# Nanobody design against an MqsA family antitoxin

The target is a bacterial type II antitoxin of the MqsA family.

Target sequence: MKCPLCGKGTLVPEVREETCEYLGKSINIQMPGKYCSSCGDGIFSTSETEYYLETVKAFRAQVDSEPLPPAAIRKVRKRLKLTQKRAGEIFGGGIRAFSQYERGITRPGKAADTLLRLLDRHPELLKEVAN

Starting nanobody, numbered sequentially like the target: EVQLVESGGGLVQPGGSLRLSCAASGRTVSDFTSGWYRQAPGKGRELVAGIKKDGGRTGYADSVKGRFTISRDNAKNTLYLQMNSLRPEDTAVYYCAFSSGSISFSNELFYDYWGQGTLVTVSS

Structure prediction before any mutation:
């Protein structure tokens, strides 16, 4: 069957690896479907699409349950425009905490990790926490 | 994370041309499978053109084939849509979208990042 998008290739049933990336983590999804031999576009049934979306949702939920990696902590702090010293005062752990978090020496506690994630999504709330 | 900002929309007469730009920040445009979607008033959003991150293969909706060209410029970190021979039915809000995946550019559910949209009006 000719590809409905590009008109040049043939749709071929196969399983291809789809890489999903989230917060510095990745997962490989074995994704069955029909793929165009020329442009590489994939065509999926309803059940194949649901499988992909639920797999991505579960992966992101798993990543969200883990502590932020050191690089992600640094990115969040910088996005909030905070020095390491000021971040330690706001999130707890003292003035050296973020130097240690961002070097991977220690990990923030669950409360601090959760607050970092919350403020990354809602930076305007920083004023509520920082006084 | 990546942020996308479209520009280049406007009013143009039938038969005219526009070039839409989608400026990306945060990550390199070539790391993504990218697409342009459009949504006319009262209608669903539809794919216009796509470009795969691997190999740069492209695909176009039948309604725009031969008139529109998708491209990207890694030096400017920008995705483009060159629109020629514009028709009134091309009137829509145009969105760029980026996916970290490589298996589909025609399925909008696979796109993680979307721009705010830029309006294109084709009218006498």
């Amino acid at each position: 069957m000719k590809c409905p998008l590009c008109g040049k290739g043939t749709l071929v049933p196969e399983v291809r690896e789809e890489t999903c990336e989230y917060l510095g983590k990745s997962i490989n999804i074995q994704m069955p479907g029909k793929y165009c031999s020329s442009c590489g576009d994939g065509i999926f049934s309803t059940s194949e699409t649901e499988y992909y979306l639920e797999t991505v949702k579960a992966f992101r939920a798993q990543v969200d349950s883990e502590p932020l990696p050191p690089a992600a902590i640094r990115k969040v702090r910088k996005r909030l425009k905070l020095t390491q010293k000021r971040a330690g005062e706001i999130f707890g752990g003292g003035i050296r905490a973020f130097s240690q978090y961002e070097r991977g020496i220690t990990r923030p506690g669950k409360a601090a990790d959760t607050l970092l994630r919350l403020l990354d999504r809602h930076p305007e709330l920083l004023k509520e926490v920082a006084n | 994370e990546v942020q996308l900002v479209e520009s280049g929309g406007g009013l143009v007469q039938p038969g005219g041309s526009l070039r839409l730009s989608c400026a990306a920040s945060g990550r390199t445009v070539s790391d993504f499978t990218s697409g342009w979607y459009r949504q006319a008033p009262g209608k669903g959003r539809e794919l216009v053109a796509g470009i795969k991150k691997d190999g740069g293969r492209t695909g176009y909706a039948d309604s725009v084939k031969g008139r529109f060209t998708i491209s990207r410029d890694n030096a400017k970190n920008t995705l483009y849509l060159q629109m020629n021979s514009l028709r009134p039915e091309d009137t829509a809000v145009y969105y760029c979208a980026f996916s970290s995946g490589s298996i589909s550019f025609s399925n909008e559910l696979f796109y993680d990042y979307w721009g705010q949209g830029t309006l294109v009006t084709v009218s006498s």

Every structure and outcome here is predicted by computer, and no binding was measured.

## 1. Phe105 to Tyr

Problem: Binder Phe105, in CDR3, lies against target Leu5, Cys39 and Asp41. What does Tyr do here?

Solution: Predicted affinity is about the same, and the starting design remains the incumbent. Tyr keeps those contacts, so its hydroxyl apparently adds little.

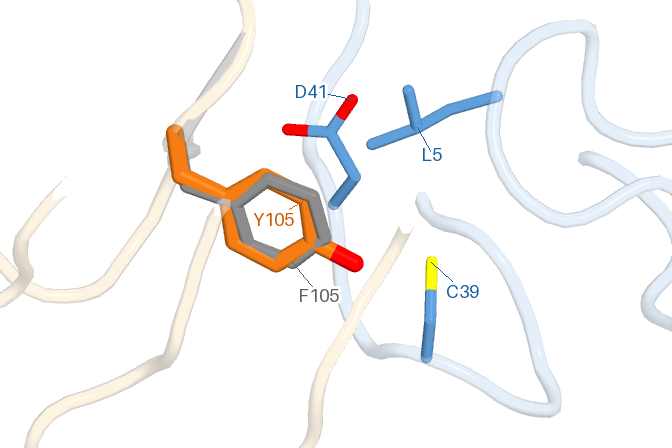
Phe105 to Tyr beside target Leu5, Cys39 and Asp41, with the old side chain gray, the new orange and target residues blue. Here and below, any dashes link polar atoms that lie close in one sampled model; a bond that most other predictions lack is treated as absent in the text.

## 2. Ser102 to Ala, Ile103 to Tyr

Problem: In CDR3, Ser102 and Ile103 make backbone hydrogen bonds to target Glu18. Ile103 also nestles among Glu18, Met31, Tyr35 and Phe44 and pairs with Gly42's backbone. How do Ala and Tyr fare?

Solution: The mutant is a poorer predicted binder. Ala touches target Tyr52, Tyr keeps only Glu18, and the hydrogen bonds vanish. The ring may fit Ile's niche badly, though either swap could be responsible.

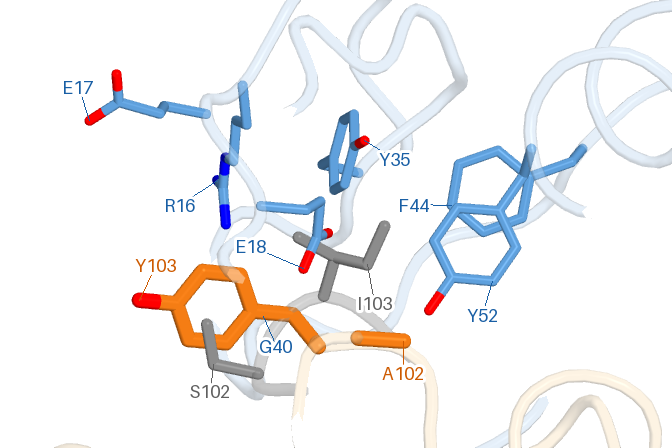
Ser102 to Ala and Ile103 to Tyr, near target Glu18, Tyr35, Phe44 and Tyr52.

## 3. Leu109 to Pro

Problem: CDR3's Leu109 rests on Leu53 in a target helix. What happens with Pro?

Solution: Predicted affinity is higher, making this the incumbent. Pro touches target Thr49 as well as Leu53, and binder framework residues Tyr60 and Lys65 gain hydrogen bonds to the backbone of target Leu5 and Pro4, respectively. A compact residue may let the nanobody settle closer.

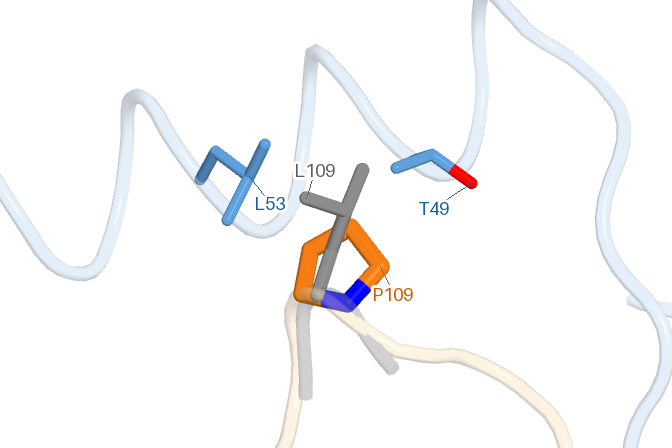
Leu109 to Pro, with target Thr49 and Leu53.

## 4. Gly59 to Tyr

Problem: Gly59, in CDR2, only grazes target Leu5 and Cys6. What does a Tyr ring change?

Solution: The modelled interaction gets weaker. Tyr reaches Leu5, but binder Tyr60 and Lys65 lose their new hydrogen bonds, suggesting that bulk crowds this target loop.

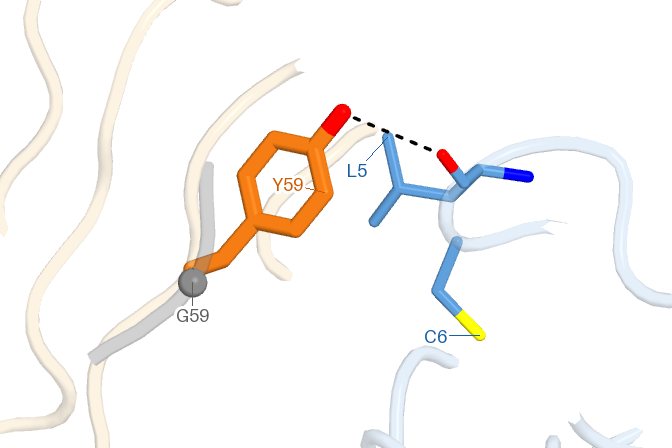
Gly59 to Tyr near target Leu5 and Cys6, with the old binder overlaid on the new pose.

## 5. Ser106 to Gly

Problem: CDR3's Ser106 touches target Leu5 and hydrogen-bonds to Asp41 through both backbone and side chain. How does Gly compare?

Solution: It comes out behind in the prediction. Of these contacts only the backbone bond survives, and binder Lys65 releases target Pro4. The hydroxyl probably helps anchor CDR3 to the acidic Asp41.

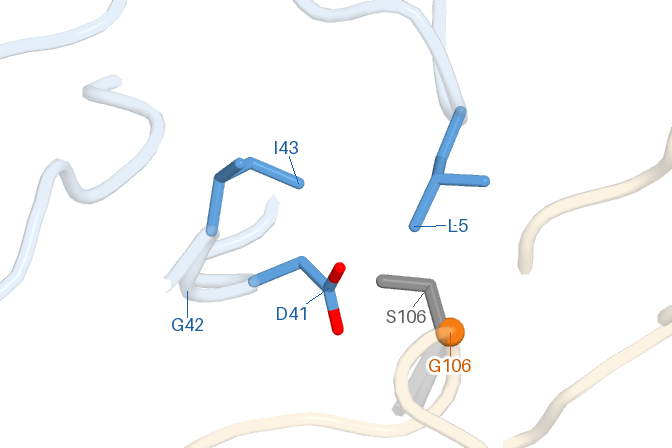
Ser106 to Gly, with target Leu5 and Asp41.

## 6. Ile103 to His, Ser106 to Lys

Problem: Binder Ile103 sits among target Glu18, Met31, Tyr35 and Phe44, while Ser106 holds Asp41. What follows from His and Lys?

Solution: Predicted affinity is far lower, and the model finds no reliable placement. Losing a hydrophobic anchor and a short hydrogen-bond donor together is a plausible cause.

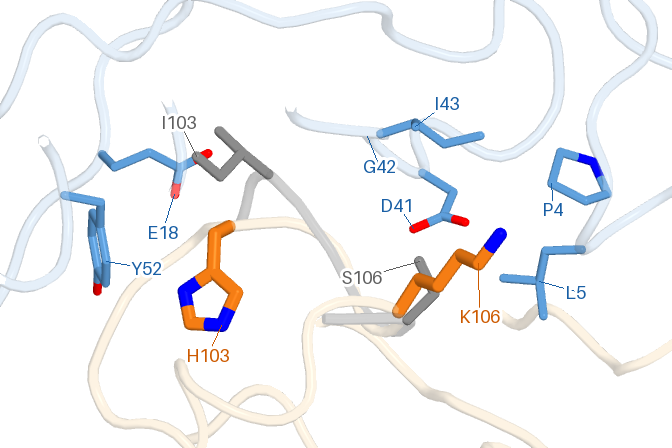
Ile103 to His and Ser106 to Lys, near target Leu5, Glu18 and Asp41.

## 7. Gly59 to Met, Phe110 to Ile

Problem: Binder Gly59 skims target Leu5 and Cys6, and CDR3's Phe110 leans on target Phe44 and Tyr52. Where do Met and Ile leave us?

Solution: The pair is predicted to impair binding greatly. Met touches Leu5, Ile loses Phe44, and CDR2 drops hydrogen bonds to target Ser38 and Gly40. Crowding at 59 and lost aromatic packing may both contribute.

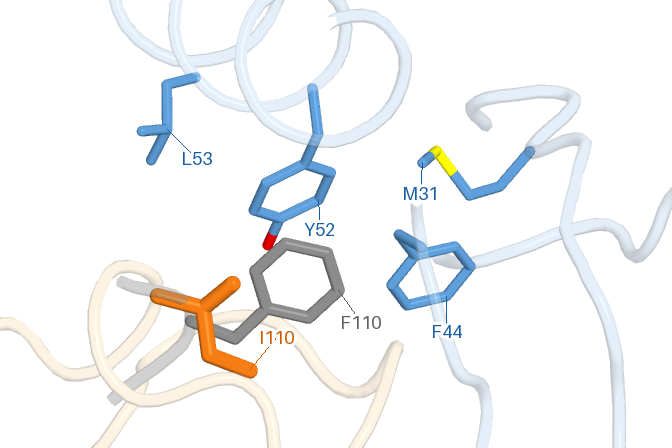
Phe110 to Ile, with target Met31, Phe44, Tyr52 and Leu53.

## 8. Lys52 to Leu, Phe105 to Tyr

Problem: CDR2's Lys52 hydrogen-bonds to target Gly40's backbone and lies near Arg16. Binder Phe105 covers target Leu5, Cys39 and Asp41. What do Leu and Tyr bring?

Solution: The modelled interaction gets stronger, and both swaps enter the incumbent. Leu settles against Gly40, while Tyr keeps Phe's contacts. Tyr alone made little difference earlier, so the likelier cause is Leu removing the repulsion between positive charges.

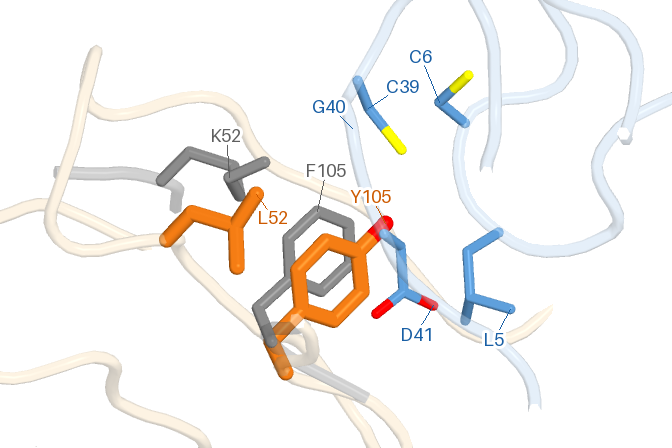
Lys52 to Leu and Phe105 to Tyr, with target Leu5, Cys39, Gly40 and Asp41.

## 9. Ser104 to Gly

Problem: CDR3's Ser104 hydrogen-bonds to target Asp41 and Gly42's backbone, and touches Phe44. What does Gly do?

Solution: This is a much poorer predicted binder. Gly hardly meets Asp41 or Gly42, and binder Tyr60 and Lys65 lose bonds to target Leu5 and Pro4. The hydroxyl likely pins CDR3 to the target strand.

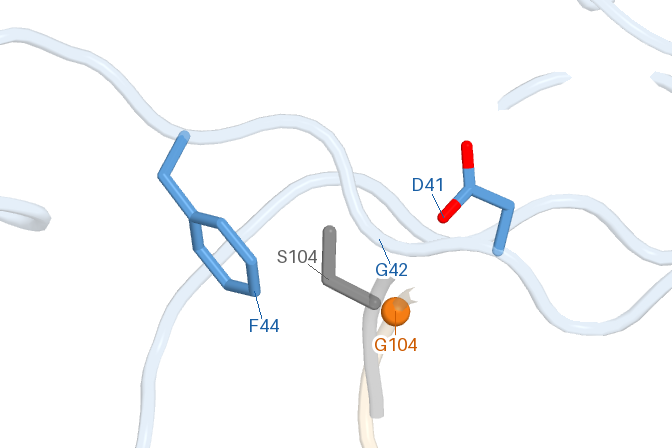
Ser104 to Gly, with target Asp41, Gly42 and Phe44.

## 10. Thr28 to Ser, Ser99 to Trp

Problem: Neither Thr28 in CDR1 nor Ser99 in CDR3 consistently touches the target. Do Ser and Trp matter there?

Solution: The mutant falls far behind in the prediction, with no dependable pose. The contacts do not explain why.

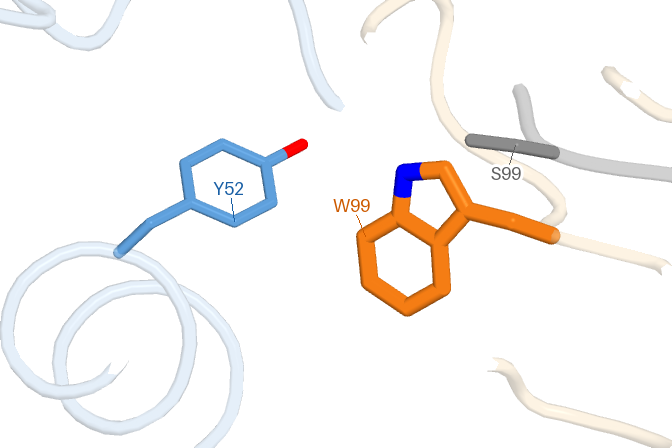
Ser99 to Trp, with target Tyr52.

## 11. Ser99 to Trp, Pro109 to Ala

Problem: Binder Ser99 has no steady partner, and Pro109 rests on target Thr49 and Leu53. How do Trp and Ala fare together?

Solution: They are predicted to improve binding, and this becomes the incumbent. Trp lies against target Tyr52, Ala only brushes the helix, and binder Ile103 regains its backbone bond to target Glu18. Aromatic packing may help, but given mutant 10, Trp's value seems to depend on its companions.

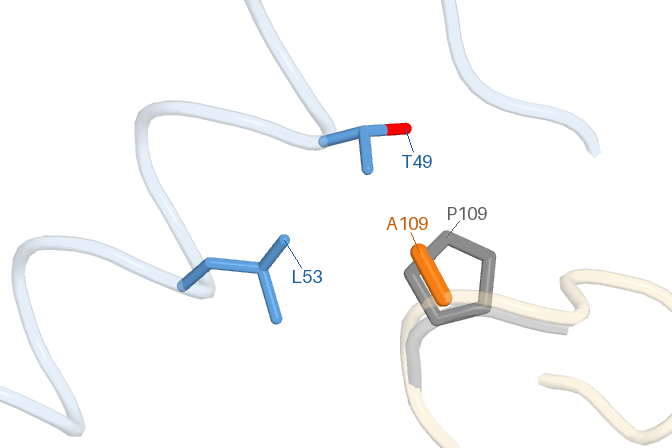
Pro109 to Ala, with target Thr49 and Leu53.

## 12. Ile103 to Gln, Tyr105 to Leu

Problem: Binder Ile103 contacts target Glu18, Met31, Tyr35 and Phe44, and Tyr105 spans Leu5, Cys39 and Asp41. What changes with Gln and Leu?

Solution: Predicted affinity is lower. Gln hydrogen-bonds to Glu18 and reaches target Arg16 but leaves Tyr35 and Phe44, while Leu stops packing against Cys39 and Asp41. The new polar contact apparently cannot repay the lost packing.

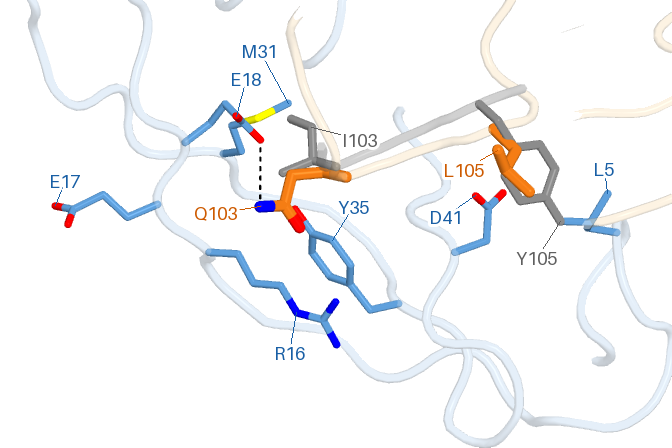
Ile103 to Gln and Tyr105 to Leu, near target Leu5, Glu18, Met31, Tyr35 and Asp41.

## 13. Gly59 to Phe, Asp112 to Gln

Problem: Binder Gly59 sits just off target Leu5 and Cys6, and CDR3's Asp112 forms a salt bridge with target Arg60. What about Phe and Gln?

Solution: The modelled interaction weakens. Gln loses the salt bridge, and Phe meets Leu5 while binder Tyr60 and Lys65 lose their bonds to that loop. The resemblance to mutant 4 suggests crowding.

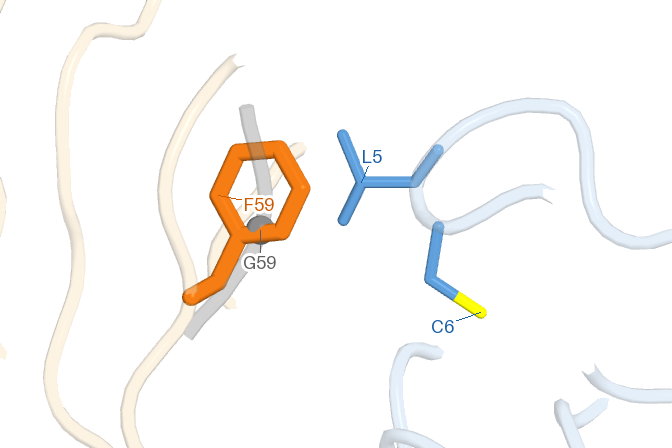
Gly59 to Phe, with target Leu5 and Cys6.

## 14. Ser104 to Thr, Asp112 to Gln

Problem: Binder Ser104 bonds to target Asp41 and Gly42, and Asp112 pairs with target Arg60. How do Thr and Gln compare?

Solution: Predicted affinity is essentially unchanged, so the incumbent stays. Thr preserves the hydrogen bonds and adds contact with target Phe44, while Gln scarcely reaches Arg60. Either the salt bridge matters little or Thr offsets its loss.

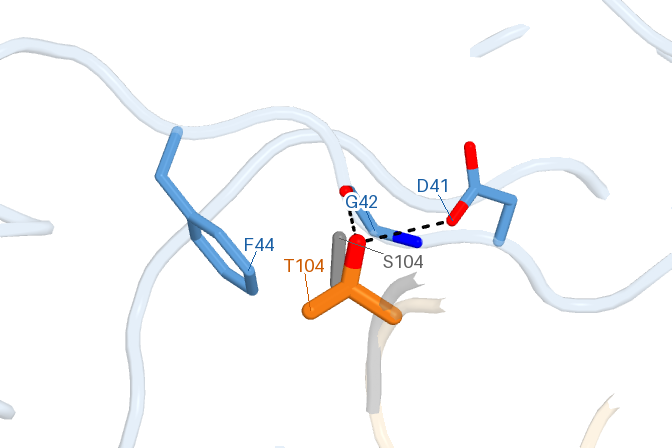
Ser104 to Thr, with target Asp41, Gly42 and Phe44.

## 15. Ser104 to Asp, Tyr105 to Lys

Problem: Binder Ser104 and Tyr105 both engage target Asp41, and Tyr105 also covers Leu5 and Cys39. What happens when both become charged?

Solution: Predicted affinity is much lower, and no trustworthy pose emerges. The new Asp would probably repel Asp41, and Lys would forfeit the ring's packing.

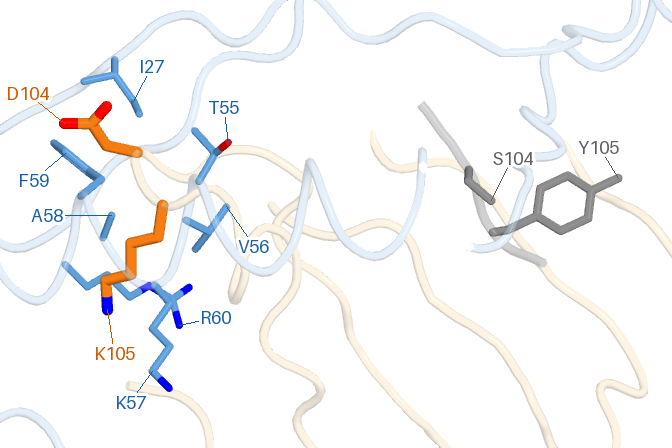
Ser104 to Asp and Tyr105 to Lys, overlaid on the earlier pose, with target Ile27 and Thr55 through Arg60.

## 16. Ser106 to Asn, Ala109 to Met

Problem: Binder Ser106 bonds to target Asp41, and Ala109 lightly touches target Thr49 and Leu53. What do the larger Asn and Met do?

Solution: They come out far behind in the prediction. Met packs against the helix, but Asn lacks Ser's side-chain bond and binder Lys65 loosens from target Pro4 and Leu5. The lost bond, bulk at 109, or both may be responsible.

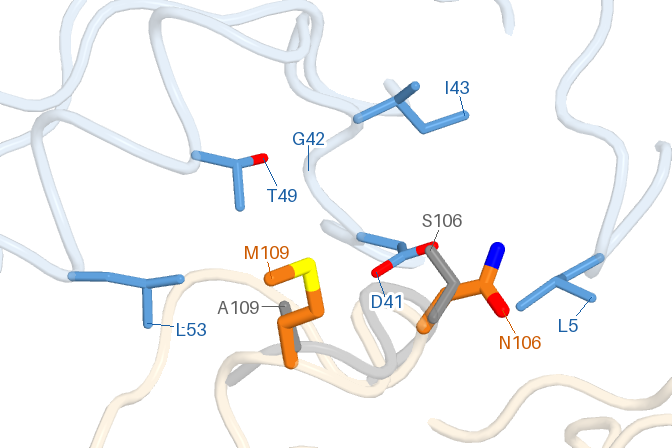
Ser106 to Asn and Ala109 to Met, near target Leu5, Asp41, Thr49 and Leu53.

## What this target wants

Mutant 11 is the best overall and a far better predicted binder than the start. It carries Leu52, Trp99, Tyr105 and Ala109.

Final sequence: EVQLVESGGGLVQPGGSLRLSCAASGRTVSDFTSGWYRQAPGKGRELVAGILKDGGRTGYADSVKGRFTISRDNAKNTLYLQMNSLRPEDTAVYYCAFWSGSISYSNEAFYDYWGQGTLVTVSS

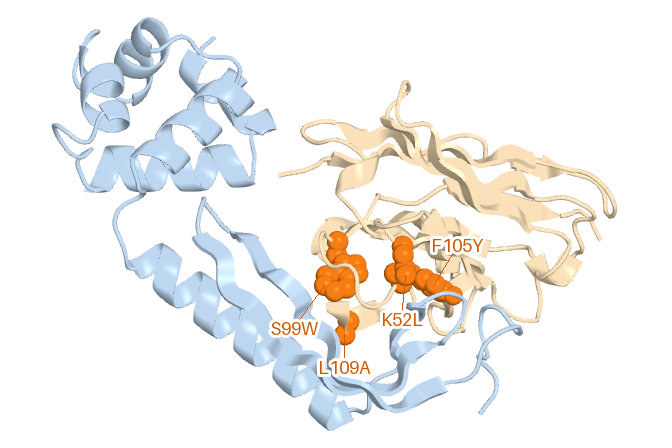
The final complex, with the target pale blue, the binder pale orange and changed side chains as orange spheres.

The predictions favor an interface carried by CDR3 along target Asp41 and Gly42. Binder position 103 suits hydrophobic Ile, 104 a small hydroxyl (Ser or probably Thr), 105 an aromatic ring, and 106 Ser. Against the target helix, they favor Phe110 and a compact residue at 109, with Trp99 supported only alongside Ala109.

Outside CDR3, they favor uncharged Leu at 52, near target Arg16, and Gly at 59, leaving room for binder Tyr60 and Lys65 to hold the target's Pro4–Leu5 backbone. They disfavor bulk at 59 and losing the hydroxyl at 104 or 106. Charges at 104 to 106 and replacements for Ile103 also look unfavorable, though these were tried only in paired swaps.